# Side-chain replacements in an antibody Fv against an RNase H domain

The target was an RNase H type-1 domain-containing protein from the Patescibacteria group.

Target sequence: MENTITVFTDGGSRGNPGPAALGVAMGSPINKGFSKYLGKKTNNEAEYEAVIFALSKMKALLGSGKCKDINVLFKMDSDLAVNQLSGRWKIEGSTIVPLFVKIHNLRMNFGKVEFDHVPREQNKQADALVNQELDKHTEEGTLFSL

Starting Fv: VH: EVQLVESGGGLVKPGGSLKLSCTASGFTFSDYSMSWVRQTPEKRLEWVAFIKYDGSSTYYPDTVKGRFTISRDNAENTLYLQMSSLKSEDTAIYYCARDYNNGLDYWGLGTTLTVSS VL: DIQMTQSPSSLSASLGGRVTITCKASQDIEGLLAWYQHKPGKGPRLLIHYGDKLAPGIPSRFSGSGSGRDYSFSISNLEPEDVATYYCLQGLYNKSFGAGTKLELK

Structure prediction before any mutation:
């Protein structure tokens, strides 16, 4: 049996740029969801941050030694990010290039790391984690802005 | 086949209100963010509203903020633009468009709004 | 807001010829540039996205290039159906369009 962990990620903002968050749903054997508020980011930045978070978190949960034997399959609903991370499209921009380099370095801790596009309806858990995180920070901002 | 059909355009006096509709078919409407874009009589294109696929976020350029409201009904596959406090400079052909990859990949044929005394 | 400066405002060219249209952004748009064809009575049609990627069903005689702030769009082997107005769009921060280029045949 291949040691492959499927990871659903999503990143999103309200405004572009605007308040942003990431959502990560890790499959078997981890079976856990995570979210994180990112502050002001573009949608594309948030998508990349979700991948960075997922790789970093898996390394922390599994330990560096075990990650070398683990393959990771990312499922994402961003066609742009999937094509960029899969090497099919060029990488440009002062904000995305550093994030791409972070992912490059993080994936060296694992076996094969691959990226597949999925329709949004197949990414509902990660999408829900993003929206829940954003809702918490929108309401907090409103309460304290008076 | 992706189709977007706008309706509800017409002639309105300054200060008036109008609601545009856009019916979508040929794709899963709730998977896509949507925009309204207008073409002025000078043939310039202006983005005027955005709504996220689930309706959780909307935003507008300053030129229409506070006067225009974008909304969607995902059960009815319909996008709306409620316009109020209309000005002569709002005269345009209004298009609904599907947002994809930081661009707009499918557009309707447009509906015309004329704001005139 | 990101301003898009599109040049020229109009073009005249012969059948079978080649034309080039440019757009310059007021800041780096990270390749997030699209090109549209617009004919009277129809909605705009996406030709190119992400600077140089053909949209589905668009013939390869349409092409795009550029990076950062500076982008170009070309049509080779001009055909009668290419008579239209062409617009660029940046999608990095919200959306803003170039002023358009009207293409006519000689």
């Amino acid at each position: 049996m291949e040691n492959t962990i499927t990871v659903f990620t999503d990143g999103g903002s309200r405004g572009n740029p605007g308040p942003a968050a990431l959502g990560v749903a890790m499959g078997s054997p981890i079976n856990k969801g995570f979210s994180k508020y990112l502050g002001k980011k573009t949608n594309n930045e948030a998508e990349y941050e979700a991948v960075i978070f997922a790789l970093s978190k898996m390394k922390a949960l599994l330990g560096s030694g075990k990650c070398k034997d683990i393959n990771v399959l990312f499922k994402m609903d961003s066609d742009l990010a999937v094509n960029q991370l899969s090497g099919r499209w060029k990488i440009e921009g002062s904000t995305i290039v550093p994030l791409f380099v972070k992912i490059h370095n993080l994936r060296m801790n694992f076996g094969k790391v691959e990226f597949d596009h999925v329709p949004r309806e197949q990414n509902k858990q990660a999408d829900a984690l993003v929206n829940q995180e954003l809702d918490k920070h929108t309401e907090e901002g409103t309460l304290f802005s008076l | 086949e992706v189709q977007l059909v706008e309706s509800g355009g017409g002639l309105v006096k300054p200060g008036g209100s109008l609601k545009l509709s856009c019916t979508a078919s040929g794709f899963t409407f709730s998977d896509y963010s949507m925009s309204w874009v207008r073409q002025t009589p000078e043939k310039r294109l202006e983005w005027v509203a955005f709504i996220k696929y689930d309706g959780s976020s909307t935003y507008y350029p300053d030129t229409v903020k506070g006067r225009f409201t974008i909304s969607r009904d995902n059960a009815e596959n319909t996008l709306y633009l409620q316009m109020s406090s209309l000005k002569s400079e709002d005269t345009a052909i209004y298009y609904c468009a599907r947002d994809y990859n930081n661009g707009l990949d499918y557009w309707g044929l447009g509906t015309t709004l004329t704001v005139s005394s | 807001d990101i301003q898009m400066t599109q040049s020229p405002s109009s073009l005249s060219a012969s059948l079978g010829g080649r034309v080039t249209i440019t757009c310059k952004a007021s800041q780096d748009i990270e390749g997030l540039l699209a090109w549209y064809q617009h004919k009277p009575g129809k909605g705009p049609r996406l030709l190119i996205h992400y600077g140089d990627k053909l949209a589905p069903g668009i013939p390869s005689r349409f092409s795009g290039s550029g990076s950062g702030r500076d982008y170009s769009f070309s049509i080779s082997n001009l055909e009668p159906e290419d008579v239209a107005t062409y617009y660029c769009l940046q999608g990095l921060y919200n959306k803003s369009f170039g002023a358009g280029t009207k293409l006519e045949l000689k």

Antibody residues are marked HC (heavy chain) or LC (light chain) and numbered sequentially along each chain; unmarked residues belong to the target. All structures and changes in binding came from computation, not experiment.

The HC faced Arg14, Gly15, Arg120, Asp127 and Asn131, while its CDR-H3 reached Asn44, Asp79 and Leu80. The LC covered the loop from Trp89 to Thr95, along with Asn16, Pro17 and Thr42. Each mutant was built on, and compared with, the best design so far, called the incumbent.

## The Trp89 loop and CDR-H2

The first mutant had leucine in place of LC Glu30 and serine in place of LC Tyr50. The glutamate had rested on Gly93 and hydrogen-bonded to Thr95; the tyrosine had lain against Leu80 and Trp89, bonding to Gln84 and the Lys90 backbone. Predicted affinity decreased sharply. No reliable pose emerged, perhaps because two holds on one loop were weakened together.

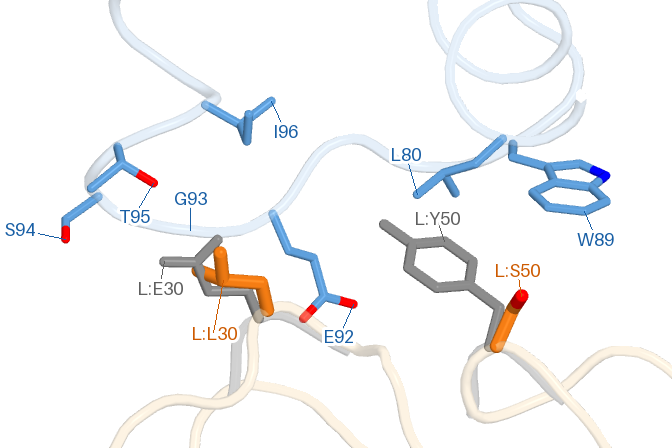
LC Glu30 to leucine and LC Tyr50 to serine, overlaid on the earlier pose near Leu80, Trp89 and Thr95, with old side chains gray, new ones orange and target residues blue. Each close-up shows one of several predicted models, with close polar atoms joined by dashes; the text follows the consensus of the predictions, so the two can differ.

Phenylalanine was tested in place of HC Tyr53, which lay against Arg120 and Asp127 and hydrogen-bonded to the latter. The replacement was predicted to be harmless but was not kept. The ring retained both packing contacts, suggesting that the hydroxyl added little, although a distant bond from LC Gly66 to Lys90 also disappeared.

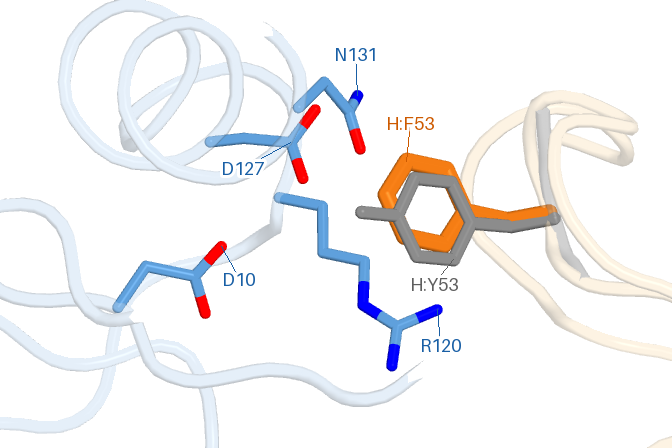
HC Tyr53 to phenylalanine, with Arg120, Asp127 and Asn131.

Phenylalanines were introduced in place of HC Ser56, which grazed Arg14 and Asn131, and HC Tyr59, which rested on Gly15. This mutant was less likely to bind, by the model. HC Phe59 still met Gly15, while HC Phe56 found no stable partner. An exposed hydrophobic ring may have been costly, but neither replacement was tested alone.

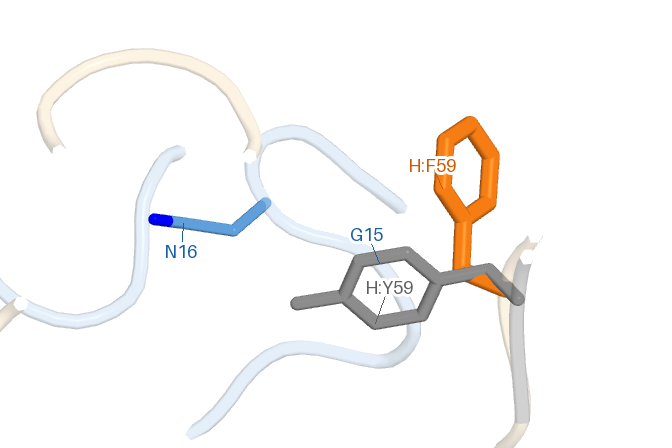
HC Tyr59 to phenylalanine, near Gly15 and Asn16.

## CDR-L1 and its neighbours

One mutant carried tryptophan in place of LC Leu32, which had only brushed Asn44 and Leu80. The modelled interface deteriorated greatly. The indole packed against both residues, and the LC Gly31 backbone bonded to Glu92, so added contact was not enough. The large ring may have crowded this central position.

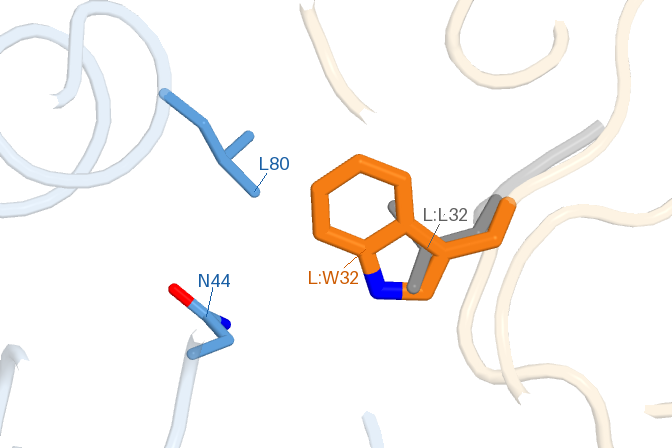
LC Leu32 to tryptophan, with Asn44 and Leu80.

Aspartate in place of LC Glu30, the partner of Gly93 and Thr95, was combined with serine in place of LC Lys53, which leaned on Trp89. The pair came out behind in the prediction. The aspartate bonded to Thr95 and the backbone from Ser94 to Ile96, but the serine lost Trp89, and the LC Gly66 bond to Lys90 went too. These losses possibly outweighed the new bonds.

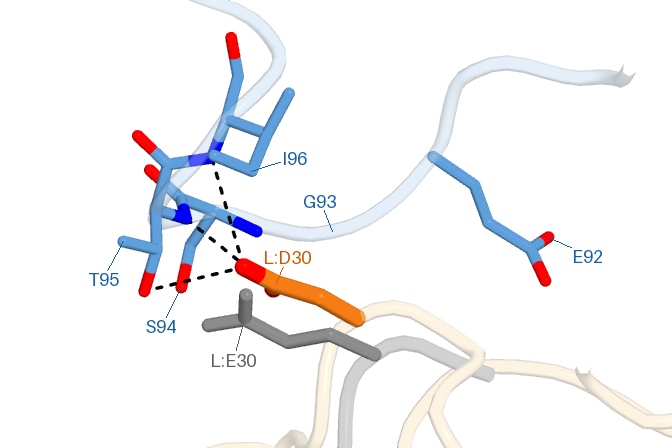
LC Glu30 to aspartate, beside the stretch from Glu92 to Ile96.

## The Asp127 helix and the Gly15 loop

Asparagine was put in place of HC Asp54, which hydrogen-bonded to Asn131 but sat near the like-charged Asp127. Predicted affinity increased, and this mutant became the incumbent. The amide kept the Asn131 bond, probably while relieving repulsion. HC Tyr53 also gained a bond to Asn131 and HC Lys52 one to the Ser13 backbone, although LC Asn94 lost its backbone bond to Asn16.

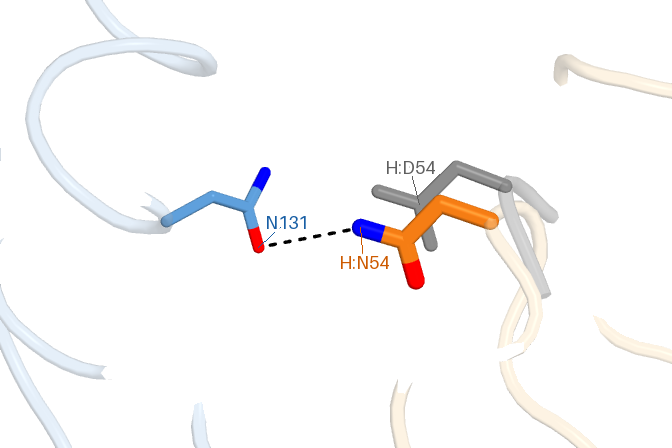
HC Asp54 to asparagine, with Asn131.

The next mutant had aspartate in place of HC Tyr59, which covered Gly15, and phenylalanine in place of LC Leu92, whose backbone bonded to Asn16. The modelled interface improved, and both replacements joined HC Asn54 in the incumbent. HC Asp59 made no lasting contact, and LC Phe92 kept the backbone bond. LC Glu30 gained packing on Thr95 and bonds to the Ser94 and Thr95 backbone. The benefit may therefore have been indirect, and it could not be assigned to either replacement.

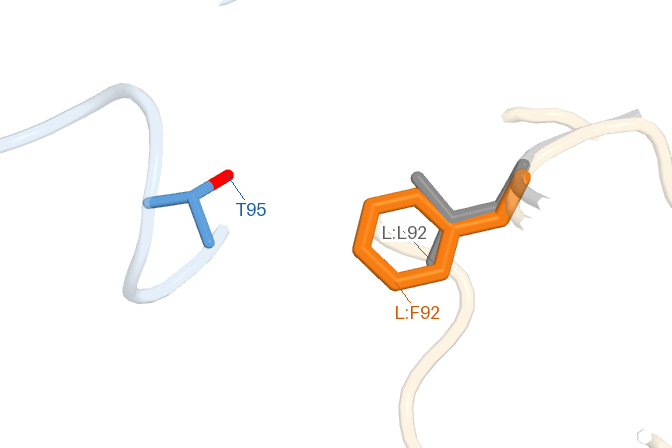
LC Leu92 to phenylalanine, with Thr95.

## The rim of the site

Alanine was tried in place of HC Ser30, a CDR-H1 residue in marginal contact with Arg120. Predicted affinity was essentially unchanged, and the incumbent stayed. The alanine had no persistent contact, suggesting that the serine contributed little.

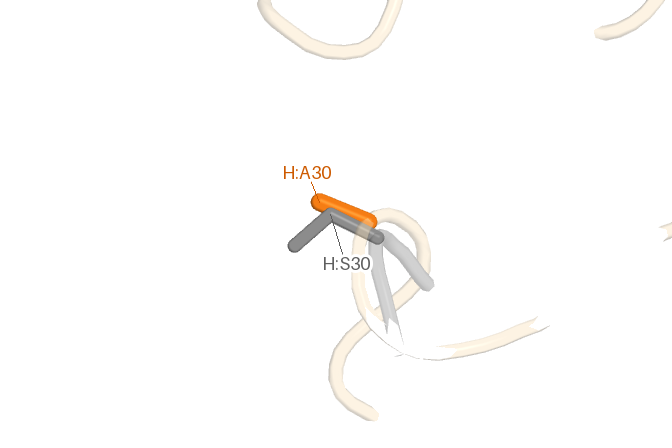
HC Ser30 to alanine, with no target residue close enough to be drawn.

Arginine in place of HC Lys52, which bonded to the Ser13 backbone, was paired with lysine in place of LC Asp28, which skimmed Gly93. The combination was predicted to be harmful. The arginine kept the Ser13 bond and added one to Asn131, but pressed against the positively charged Arg14, while the lysine had no steady partner. Repulsion from Arg14 was a plausible cause, though not an isolated one.

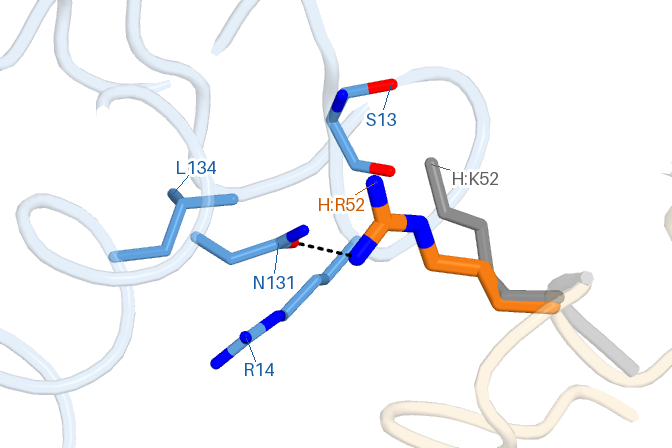
HC Lys52 to arginine, with Ser13, Arg14 and Asn131.

Histidine was examined in place of LC Tyr93, a CDR-L3 residue lying on Pro17 and Thr42. The mutant came out level in the prediction and was not adopted. The smaller ring kept Pro17 but lost Thr42, which therefore seemed dispensable.

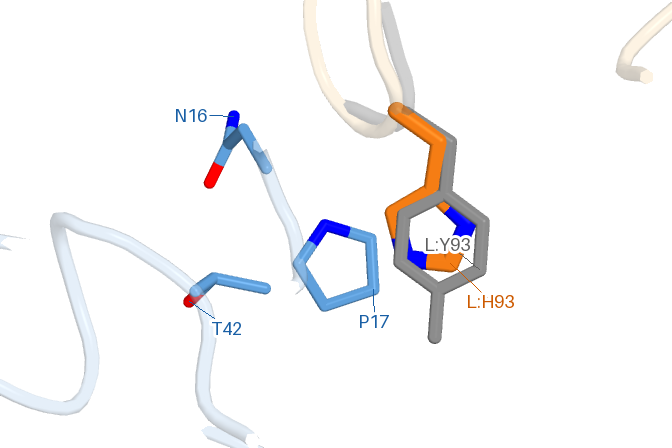
LC Tyr93 to histidine, with Asn16, Pro17 and Thr42.

## The Leu80 and Arg120 surfaces

Valine in place of LC Tyr50 altered the residue that packed on Leu80 and Trp89 and bonded to Gln84 and Lys90. This mutant was about as likely to bind, by the model, and the incumbent remained. Valine kept only Trp89, while LC Leu32 now packed on Leu80. Hydrophobic coverage apparently sufficed without the hydrogen bonds.

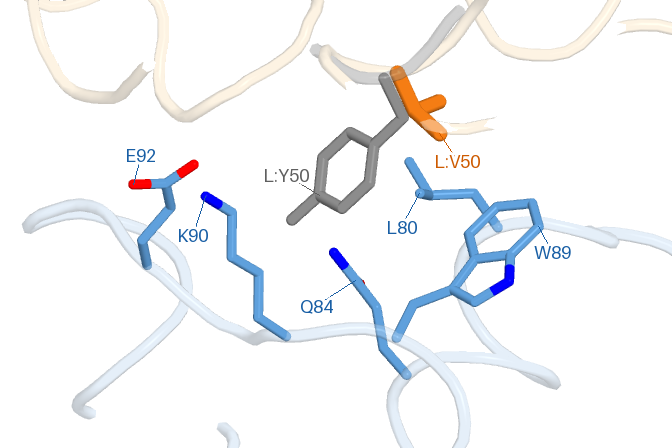
LC Tyr50 to valine, with Leu80, Gln84, Trp89 and Lys90.

Another mutant had lysine in place of HC Tyr53, which packed on Arg120 and Asp127 and bonded to Asp127 and Asn131, and asparagine in place of LC Gly91, which lightly touched Asn16. It came out far behind in the prediction. The lysine formed a salt bridge with Asp77 but lay against the like-charged Arg120. The bonds from HC Asp31 to Arg120 and HC Asn54 to Asn131 were lost, though HC Ser56 picked up Asn131. LC Asn91 gained nothing. Either charge repulsion or strain from replacing a loop glycine could have contributed.

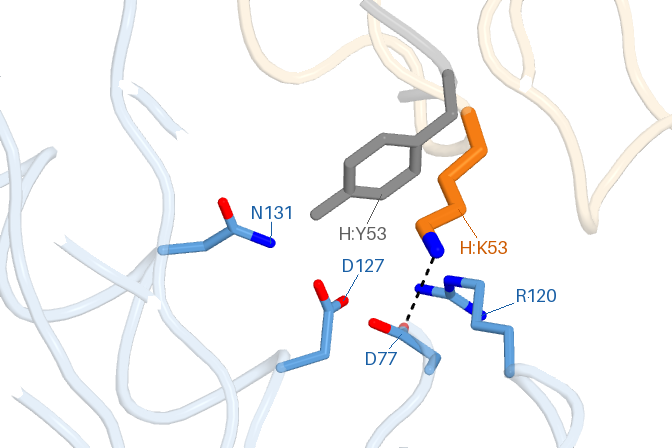
HC Tyr53 to lysine, with Asp77, Arg120, Asp127 and Asn131.

Tyrosine in place of HC Ser30, at the fringe of Arg120, accompanied methionine in place of LC Leu32, loosely touching Asn44 and Leu80. Predicted affinity decreased. The tyrosine merely grazed Arg120 and Asp127, and the methionine sat as loosely as leucine had, so the contacts did not explain the decline.

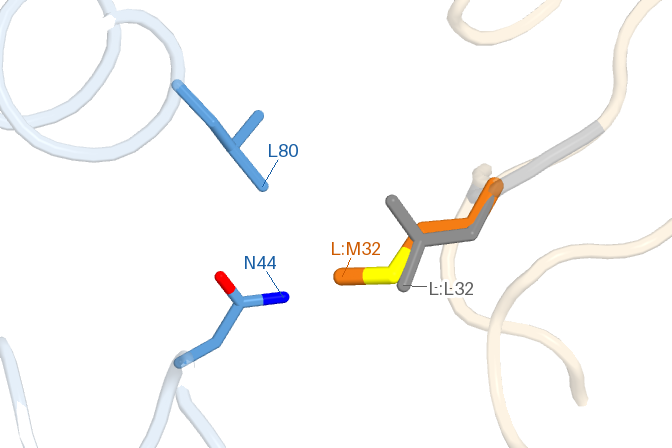
LC Leu32 to methionine, with Asn44 and Leu80.

## CDR-L2 and the surrounding loops

Phenylalanine in place of LC Tyr50 removed the hydroxyl from the ring that met Leu80, Trp89, Gln84 and Lys90. The modelled interface held steady, and the incumbent was retained. Packing on Leu80 and Trp89 survived without either hydrogen bond, again implying a mainly hydrophobic role.

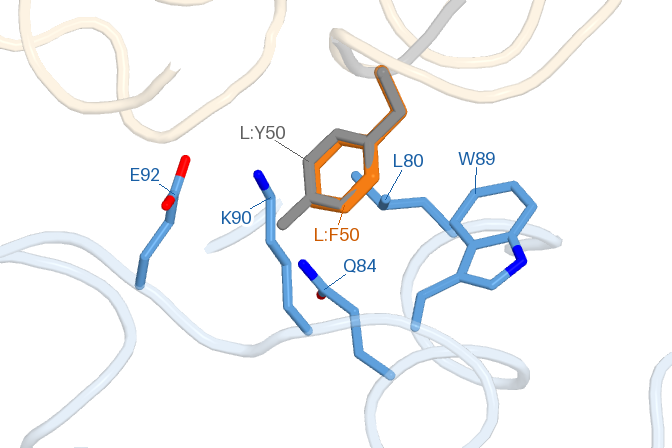
LC Tyr50 to phenylalanine, with Leu80, Gln84, Trp89 and Lys90.

Asparagine was introduced in place of HC Ser57, which rested on Arg14, and phenylalanine in place of LC Leu32, at the edge of Asn44 and Leu80. The modelled interface deteriorated. The asparagine kept Arg14 and bonded to the Gly15 backbone, the phenylalanine packed on Asn44 and Leu80, and LC Asp52 formed a salt bridge with Lys90. These gains left the result unexplained, although the ring may have caused crowding, as suspected for tryptophan.

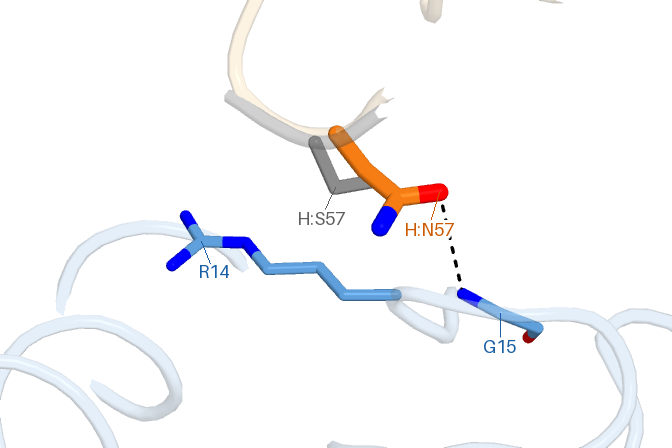
HC Ser57 to asparagine, with Arg14 and Gly15.

Methionine in place of LC Tyr50, the partner of Leu80, Gln84, Trp89 and Lys90, was combined with serine in place of LC Phe92, backbone-bonded to Asn16. The mutant was much less likely to bind, by the model. Methionine kept Leu80 and Trp89, and serine kept the backbone bond, but the HC contacts shifted: HC Lys52 traded Ser13 for a salt bridge with Asp127, and packing by HC Asp31 and HC Tyr53 was reduced. Since valine and phenylalanine were tolerated at LC position 50, lost bulk at LC position 92 was a reasonable but unproven suspect.

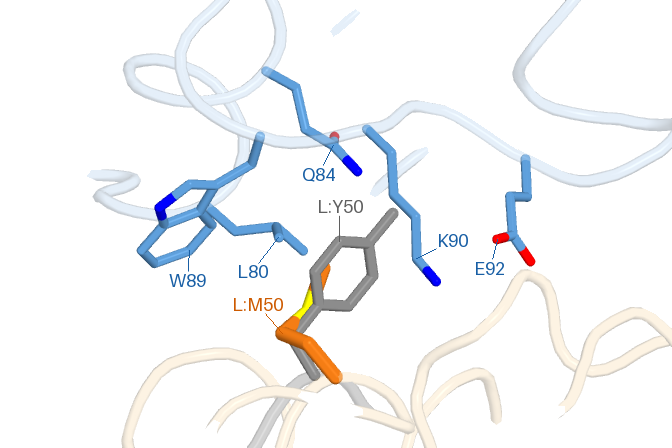
LC Tyr50 to methionine, with Leu80, Gln84, Trp89 and Lys90.

## The resulting interface

The best design overall carried HC Asn54, HC Asp59 and LC Phe92. It came out ahead of the starting Fv in the prediction, with a confidently modelled interface.

Final Fv: VH: EVQLVESGGGLVKPGGSLKLSCTASGFTFSDYSMSWVRQTPEKRLEWVAFIKYNGSSTDYPDTVKGRFTISRDNAENTLYLQMSSLKSEDTAIYYCARDYNNGLDYWGLGTTLTVSS VL: DIQMTQSPSSLSASLGGRVTITCKASQDIEGLLAWYQHKPGKGPRLLIHYGDKLAPGIPSRFSGSGSGRDYSFSISNLEPEDVATYYCLQGFYNKSFGAGTKLELK

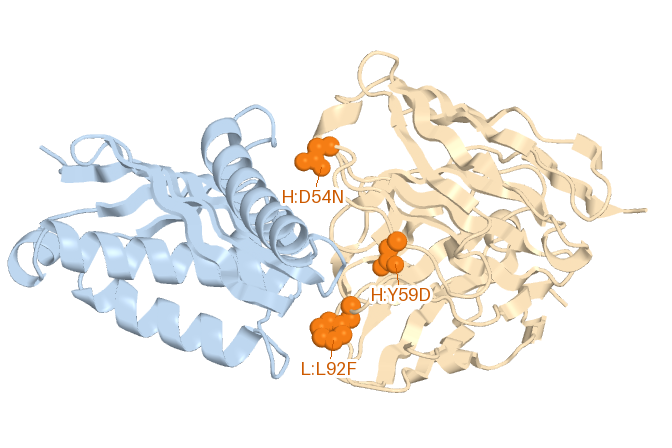
The whole final complex, with the target pale blue, the binder pale orange and side chains that differ from the start as orange spheres.

Against the Asp127 helix, the predictions favored a neutral hydrogen-bonding residue at HC position 54, the only replacement shown to help on its own, and an aromatic ring at HC position 53 against Arg120. At Leu80 and Trp89, they favored hydrophobic cover from LC position 50, where the hydroxyl was optional. The best design also held Trp89 with LC His49 and LC Lys53, the Thr95 region with LC Glu30, Pro17 with a ring at LC position 93, and Asn44, Asp79 and Leu80 with CDR-H3, which was never varied. LC Phe92 and HC Asp59 were supported only as a pair.

The predictions argued against negative charge beside Asp127 and against bulk at LC position 32, where every mutant lacking leucine fell behind. More tentatively, they disfavored positive charge pressed against Arg14 or Arg120 and serine at LC positions 50, 53 or 92. Additional contacts alone did not reliably raise predicted affinity.